# Substitutions in a minibinder against a Pasteurellaceae HTH domain-containing protein

The target is an HTH domain-containing protein from Pasteurellaceae.

Target sequence: MDNLKPNAEIYHNPSREYISRLLTELQQHMSTSQIAKRLGVNRSTIYNYLREETDQRFTPCPYAVQFTLEVLLKSLKD

Starting binder sequence: MKKKSKFSKKEKEELIKGWLEAWDDEFEYVMEQQPEDNEEEEKPKQKKKKPKPKPKPKPKPKPTGITITIKQLDKMFKGTYKTIQEILKM

This is the structural model for those sequences.
């Protein structure tokens, strides 16, 4: 890991495509319920990150949650 | 100890510190959206007055339908913090 400095202005990407990719990779290692527990959210909240951006339930993933997903993946892939 | 941990002690501290800073910003943003119940303006320093217009506007949000409450944000903070600590303990 070369530089884990969080910087939301540079790295925050709450698009559902990006968040979906992170989650899909995590789901190779744990269930969605386990991911939700690790993030401190309900499973439905995870689904809200993945809704279309025009959906009124869409919730952009906060950067701190995005960062946690990224760190989790990095720990698992290495 | 020569364990080749994936994260050095310094990296762990920087990761946690940066993550806490990101959450601190998120909490401040959400608290500013709360009803004025939680706002305190005990220091009425009068400044000249008026602010400037807000430019660079963020386009208005569309209501994604749901605003995160402080309670939900706190739960997310606690869950993610625990997860990061577990990862770093490896």
């Amino acid at each position: 890991m070369d530089n884990l400095k969080p910087n939301a202005e540079i790295y925050h990407n709450p698009s559902r495509e990006y968040i979906s990719r992170l989650l899909t990779e995590l789901q190779q290692h744990m269930s969605t319920s386990q991911i939700a527990k690790r993030l401190g959210v309900n499973r439905s909240t995870i689904y809200n990150y993945l809704r279309e951006e025009t959906d009124q339930r869409f919730t952009p993933c906060p950067y701190a949650v995005q960062f946690t997903l990224e760190v989790l993946l990095k720990s698992l892939k290495d | 100890m020569k364990k080749k941990s994936k994260f050095s002690k310094k990296e762990k501290e920087e990761l946690i510190k940066g993550w806490l800073e990101a959450w601190d910003d998120e909490f401040e943003y959400v608290m500013e959206q709360q009803p004025e119940d939680n706002e305190e303006e005990e220091k009425p320093k009068q400044k000249k007055k008026k602010p400037k217009p807000k430019p660079k506007p963020k386009p208005k949000p569309k209501p994604t339908g749901i605003t995160i409450t402080i309670k939900q944000l706190d739960k997310m903070f606690k869950g993610t913090y625990k997860t990061i600590q577990e990862i770093l303990k490896m």

All structures and effects on binding described here are computational predictions, not measurements.

## Round 1: A22F and T64L

Binder Ala22, in helix 1, touches target Tyr63, while loop residue Thr64 touches target Pro60. The variant is predicted to bind about as well as the parent sequence and is not kept. Phe22 adds target Ala64, but Leu64 has no stable partner and binder Trp19 loses its hydrogen bond to target Thr68. Gains and losses may cancel.

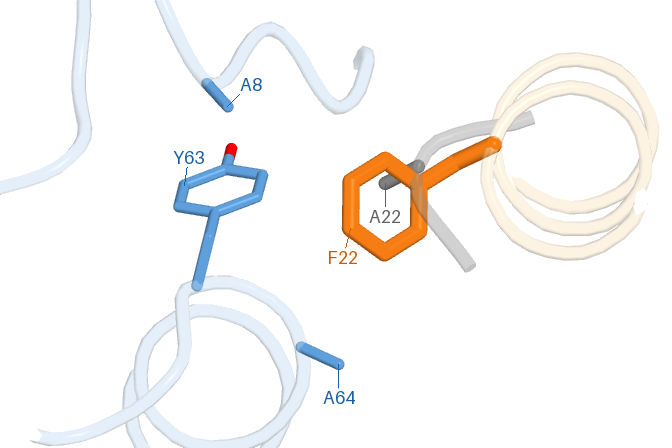
A22F beside target Ala8, Tyr63 and Ala64, with the old side chain gray, the new one orange and target residues blue. Each close-up shows one of several predicted models, with close polar atoms joined by dashes; the text goes by what most predictions agree on, which may be fewer bonds.

## Round 2: K6E, K75N, T80Y and I84L

Binder Lys6 forms a salt bridge with target Asp78. In helix 2, Lys75 touches target Gly40, Thr80 meets target Arg38, Leu39 and Thr68, and Ile84 also meets Thr68. Predicted affinity falls sharply, and the variant is discarded. No reliable binding mode emerges. Charge reversal at position 6 or crowding by tyrosine could contribute, but neither is isolated.

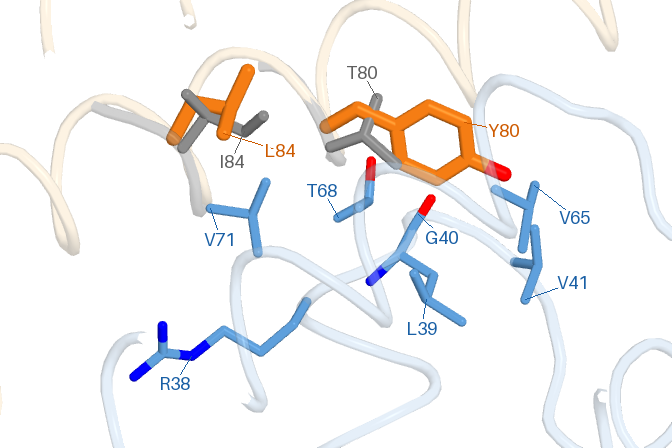
T80Y and I84L near target Arg38, Leu39, Thr68 and Val71.

## Round 3: L15I and T80Q

Binder Leu15, in helix 1, rests against target Leu4, Phe67 and Val71, and Thr80 shares a backbone hydrogen bond with target Arg38. The modelled grip is tighter, and this variant becomes the parent sequence. Ile15 keeps the same partners. Gln80 gives up the Arg38 bond but hydrogen-bonds to target Thr68 and the Leu39 backbone. Its longer reach may help, although the two substitutions share the credit.

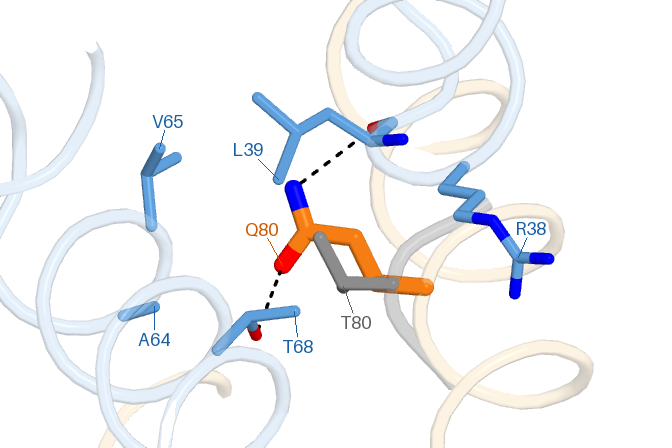
T80Q among target Arg38, Leu39, Val65 and Thr68.

## Round 4: W23M and M90Q

Binder Trp23, in helix 1, contacts target Ala64, whereas terminal Met90 has no lasting contact. Binding is expected to be neither stronger nor weaker, so the parent sequence stays. Met23 still covers Ala64 and Gln90 remains free, suggesting that this small nonpolar contact does not require an aromatic ring.

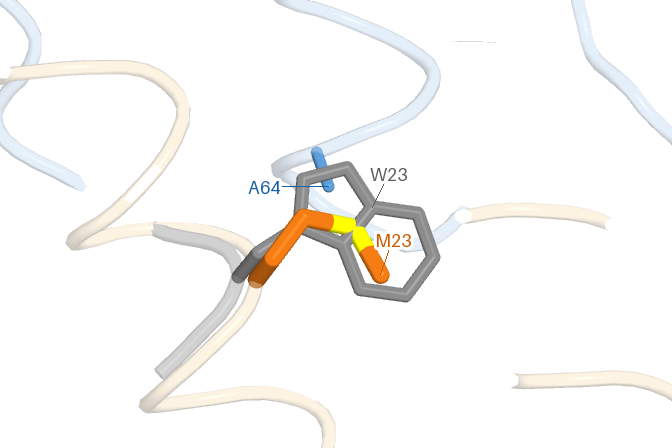
W23M beside target Ala64.

## Round 5: K6H, M76V, Q80V and E86W

Binder Lys6 and Glu86 form salt bridges with target Asp78 and Arg38, respectively. Met76 touches target Val41, and Gln80 bridges target Leu39 and Thr68. The variant is thought to be far less able to bind and is dropped. Its placement is uncertain. Removing two charge pairs while shortening two interface side chains may simply cost too much.

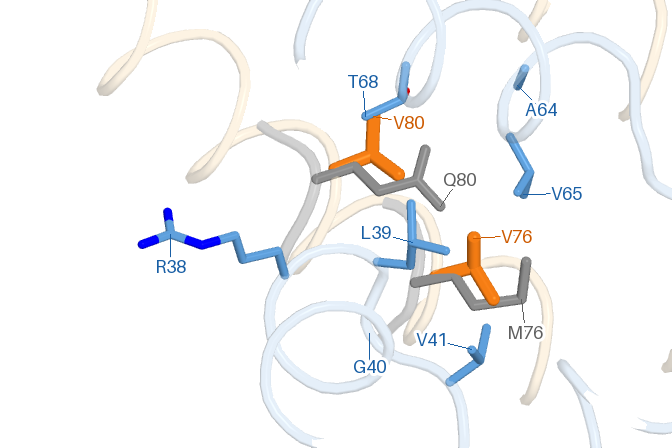
Q80V and M76V near target Leu39, Val41 and Thr68.

## Round 6: Q80M and I87T

Binder Gln80 hydrogen-bonds to target Leu39 and Thr68, while Ile87, further along helix 2, contacts target Val71, Leu72 and Ser75. Predicted affinity is flat, and neither substitution is retained. Met80 lies against target Leu39, Val65 and Thr68 and restores the backbone bond with Arg38. Thr87 keeps only target Val71. Nonpolar packing at position 80 may compensate for the lost interactions.

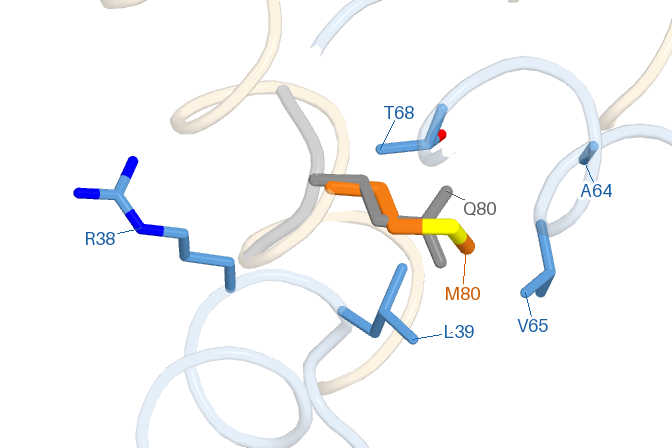
Q80M among target Arg38, Leu39, Val65 and Thr68.

## Round 7: I15E and G79R

Binder Ile15 occupies the hydrophobic patch of target Leu4, Phe67 and Val71, and Gly79, in helix 2, only grazes target Arg38 and Gly40. The computed grip is much looser, so the parent sequence stands. The model cannot place the variant reliably. A carboxylate on a nonpolar patch and an arginine near target Arg38 are both plausible liabilities.

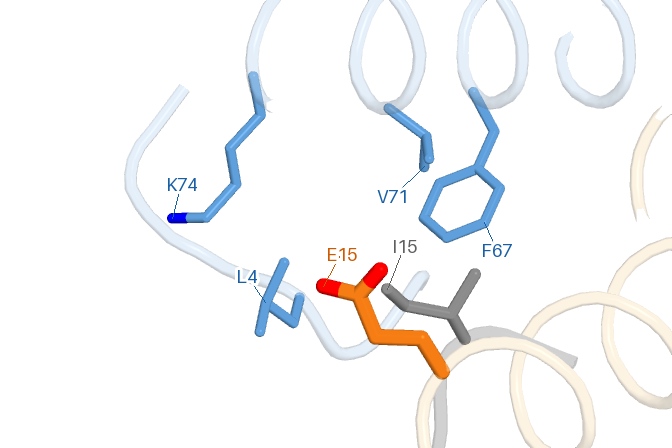
I15E, overlaid on the parent's pose, near target Leu4, Phe67, Val71 and Lys74.

## Round 8: K2N and G79Q

Binder Lys2, in the N-terminal loop, has no stable partner, and Gly79 lacks a side chain to offer nearby target Arg38 and Gly40. There is reason to expect stronger binding, and both substitutions are carried forward. Asn2 stays free, while Gln79 settles against target Arg38, Leu39 and Gly40. Filling this gap without adding charge is the likelier explanation, though it is not tested alone.

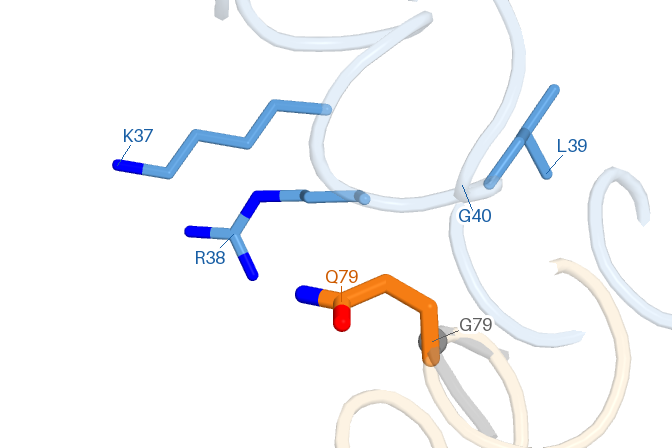
G79Q beside target Lys37, Arg38, Leu39 and Gly40.

## Round 9: E41A and K43A

Glu41 and Lys43 lie in the binder's long central loop, without persistent target contacts. The variant is predicted to be about as able to bind and is not adopted. Neither alanine engages the target, so these charges appear dispensable.

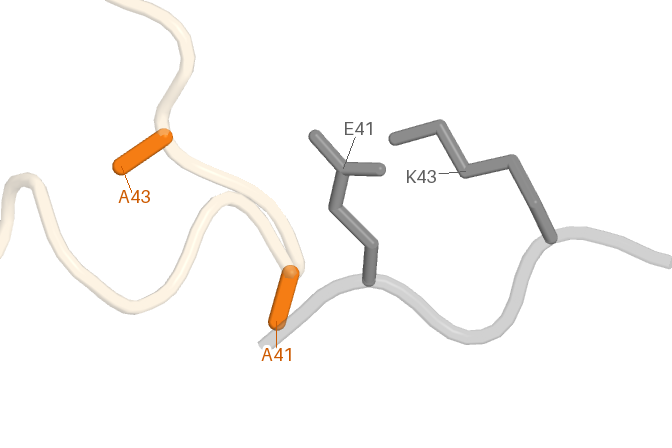
E41A and K43A, with the old binder overlaid on the new pose and no target residue close enough to draw.

## Round 10: K4Y

Binder Lys4, in the N-terminal loop, makes no consistent target contact. Predicted affinity holds level, and the parent sequence is unchanged. Tyr4 also finds no partner, so its ring apparently has nothing to pack against in this setting.

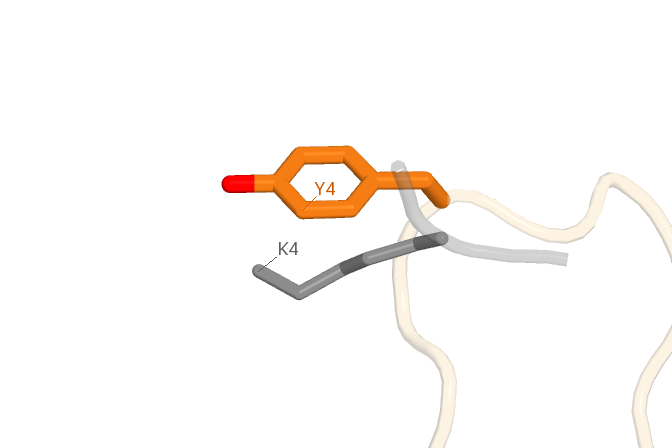
K4Y, with no target residue close enough to draw.

## Round 11: W19F, E42L, Q46R and K56S

Binder Trp19, in helix 1, leans on target Phe67 and hydrogen-bonds to Thr68. The three loop residues have no stable partners. The modelled grip is no tighter or looser, and the variant is set aside. Phe19 keeps Phe67 but cannot form the hydrogen bond, while the loop positions remain free. Aromatic packing may therefore matter more than that bond.

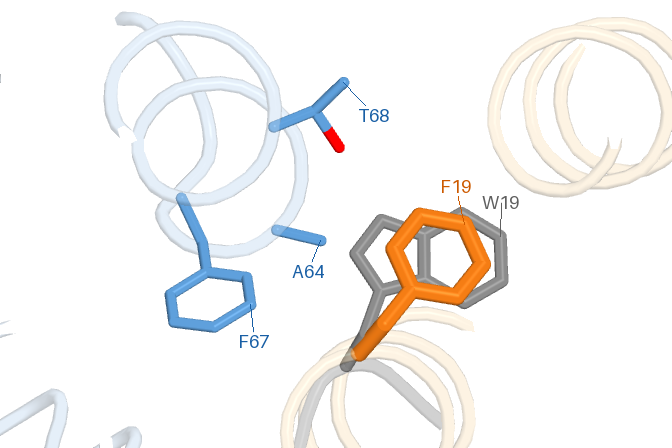
W19F beside target Ala64, Phe67 and Thr68.

## Round 12: M1S, K4Y, F7L and I66P

All four positions lie in binder loops. Met1 and Lys4 lack steady partners, Phe7 touches target Lys74 and Ser75, and Ile66 brushes target Thr59. Binding is expected to strengthen, making this the new parent sequence.

Tyr4 now lies against target Leu4, Val71 and Lys74, and Leu7 shifts to target Leu4. Ser1 skims target Asp78, Pro66 meets target Arg57, and binder Glu14 gains a salt bridge with target Lys5. Because K4Y alone made no predicted difference, any benefit from tyrosine seems to depend on its companions, perhaps on room freed by the smaller Leu7.

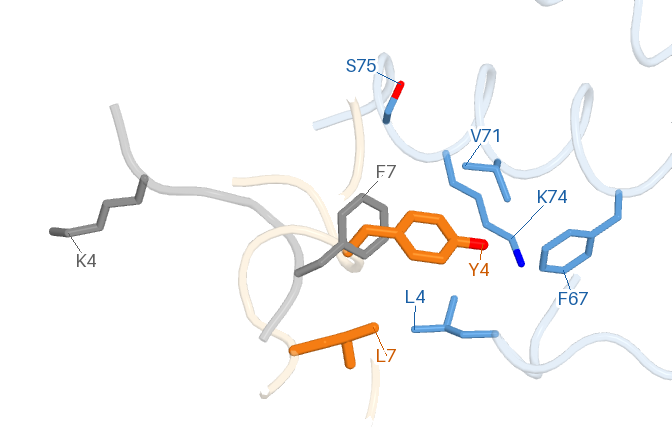
F7L and K4Y near target Leu4, Val71, Lys74 and Ser75.

## Round 13: Y4V and Q80K

Binder Tyr4 covers target Leu4, Val71 and Lys74, and Gln80 hydrogen-bonds to target Leu39 and Thr68. The variant is thought to bind far less well and is rejected. No dependable complex is obtained. Valine offers less surface than tyrosine, and lysine brings charge to a largely nonpolar site. Either could be responsible.

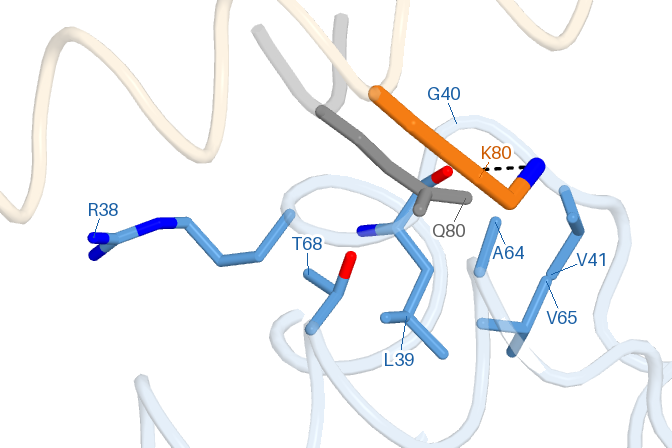
Q80K near target Arg38, Leu39, Val65 and Thr68.

## Round 14: K3P

Binder Lys3, in the N-terminal loop, touches target Leu4. Predicted affinity rises, and the substitution joins the parent sequence. Pro3 keeps Leu4 and adds target Lys74, while binder Leu7 and Glu11 both gain target Met1. Proline may stiffen the loop in a useful shape, and it also removes a positive charge near Lys74.

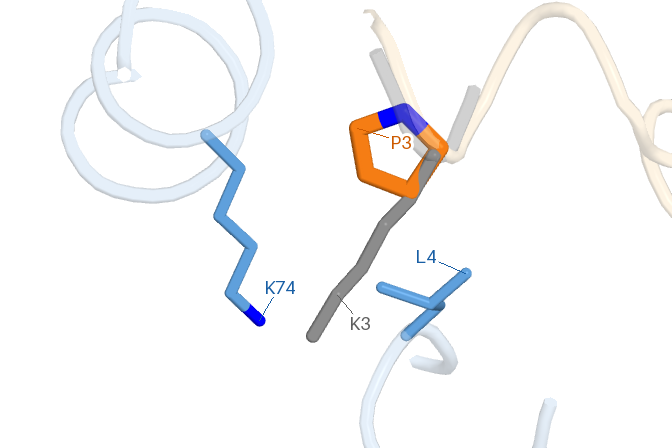
K3P beside target Leu4 and Lys74.

## Round 15: I15K, P61E, Q80R and E86Q

Binder Ile15 contacts target Met1, Leu4, Lys5 and Phe67, while loop residue Pro61 is free. Gln80 bridges target Leu39 and Thr68, and Glu86 pairs with target Arg38. The computed grip loosens greatly, and the variant is not kept. Its position on the target is unresolved. Charges at two packed positions and a lost salt bridge are plausible causes that cannot be separated.

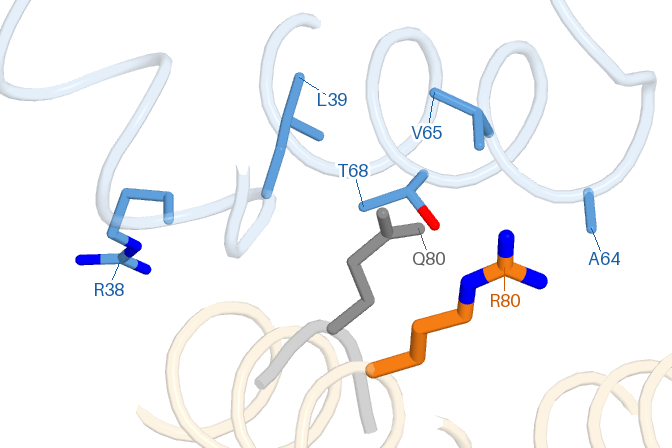
Q80R, overlaid on the parent's pose, near target Arg38, Leu39 and Thr68.

## Round 16: L7F and I15V

Binder Leu7 and Ile15 both touch target Met1 and Leu4, and Ile15 also reaches target Lys5 and Phe67. Little change in binding is expected, so the parent sequence remains. Phe7 contacts target Leu4 and Lys5, while Val15 retains only target Lys5 and Phe67. The larger side chain may offset the smaller one. Binder Tyr4 stays engaged, so leucine at position 7 is not essential to its placement here.

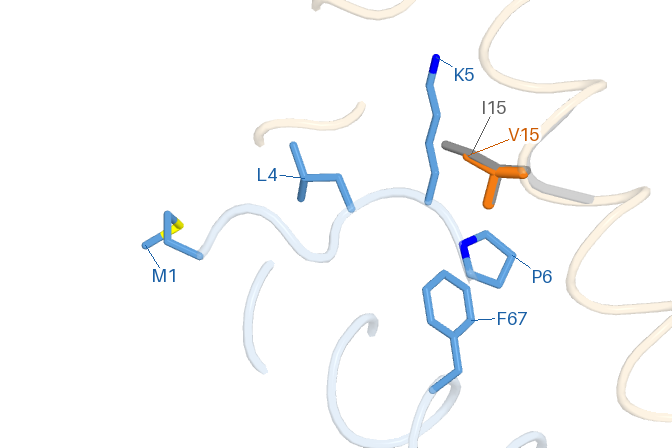
I15V near target Met1, Leu4, Lys5 and Phe67.

## Round 17: P61I and L88K

Neither binder Pro61, in the central loop, nor Leu88, in helix 2, has a stable target partner. The variant is predicted to be much less able to bind and is discarded. Both new residues remain free. Binder Leu7 and Glu11 lose target Met1, and Ile84 gains target Val71. These small shifts do not explain the drop, which might reflect a disturbed binder fold.

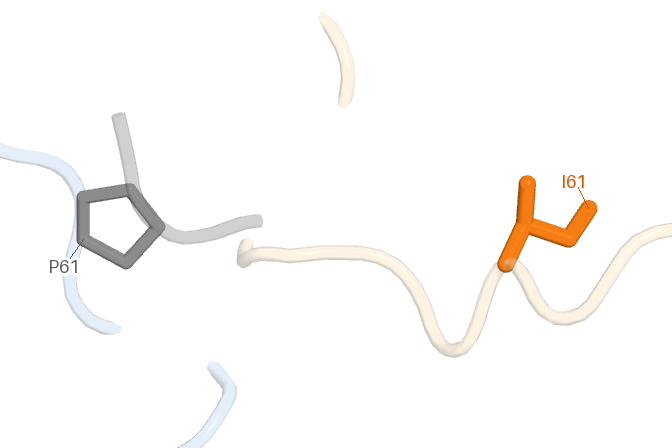
P61I, with the old binder overlaid on the new pose and no target residue close enough to draw.

## Round 18: A22I and M76Q

Binder Ala22 touches target Ala64, and Met76, in helix 2, touches target Val41. Predicted affinity drops steeply, and the parent sequence is retained. Ile22 adds target Pro6 and Tyr63, and Gln76 keeps Val41, but the contacts with target Met1 from binder Leu7 and Glu11 disappear, as does the Trp19 bond to target Thr68. Bulk alone is an unlikely cause, since Phe22 was tolerated in round 1. Isoleucine's branching or a polar amide against Val41 may be responsible.

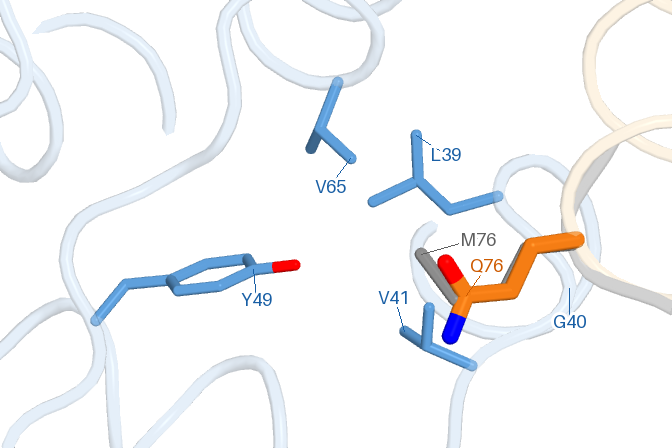
M76Q near target Leu39, Gly40, Val41 and Tyr49.

## Final design and what the target favors

The best design is the round 14 variant, which is confidently placed and predicted to bind far better than the start. It carries M1S, K2N, K3P, K4Y, F7L, L15I, I66P, G79Q and T80Q.

Final binder sequence: SNPYSKLSKKEKEEIIKGWLEAWDDEFEYVMEQQPEDNEEEEKPKQKKKKPKPKPKPKPKPKPTGPTITIKQLDKMFKQQYKTIQEILKM

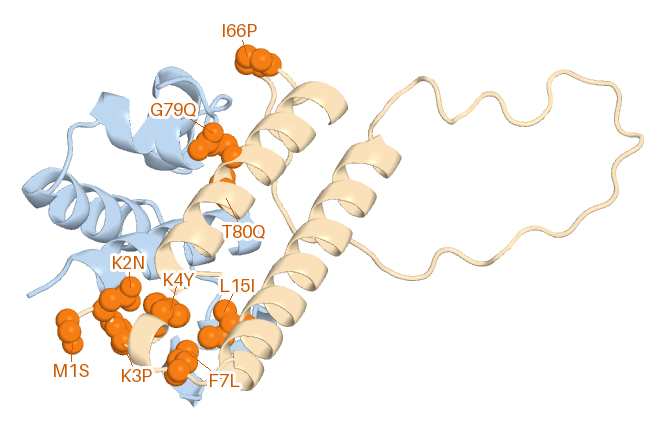
The final complex, with the target pale blue, the binder pale orange and side chains that differ from the start as orange spheres.

The predictions favor nonpolar coverage of target Leu4, Phe67 and Val71, supplied by binder Pro3, Tyr4, a hydrophobic residue at 7, an aliphatic one at 15 and an aromatic one at 19. Around target Arg38, Leu39 and Thr68, they favor glutamine at binder position 79 and a long, uncharged side chain at 80, either glutamine or methionine. Binder Met76, Ile84 and Ile87 add nonpolar packing, while Glu14 and Glu86 complement target Lys5 and Arg38.

Charge at binder positions 15 or 80 is best avoided, as are tyrosine or valine at 80, although all appeared only alongside other substitutions. The pairs A22I with M76Q and P61I with L88K are also disfavored. Much of the central loop appears tolerant, but a position without target contacts is not necessarily safe to change.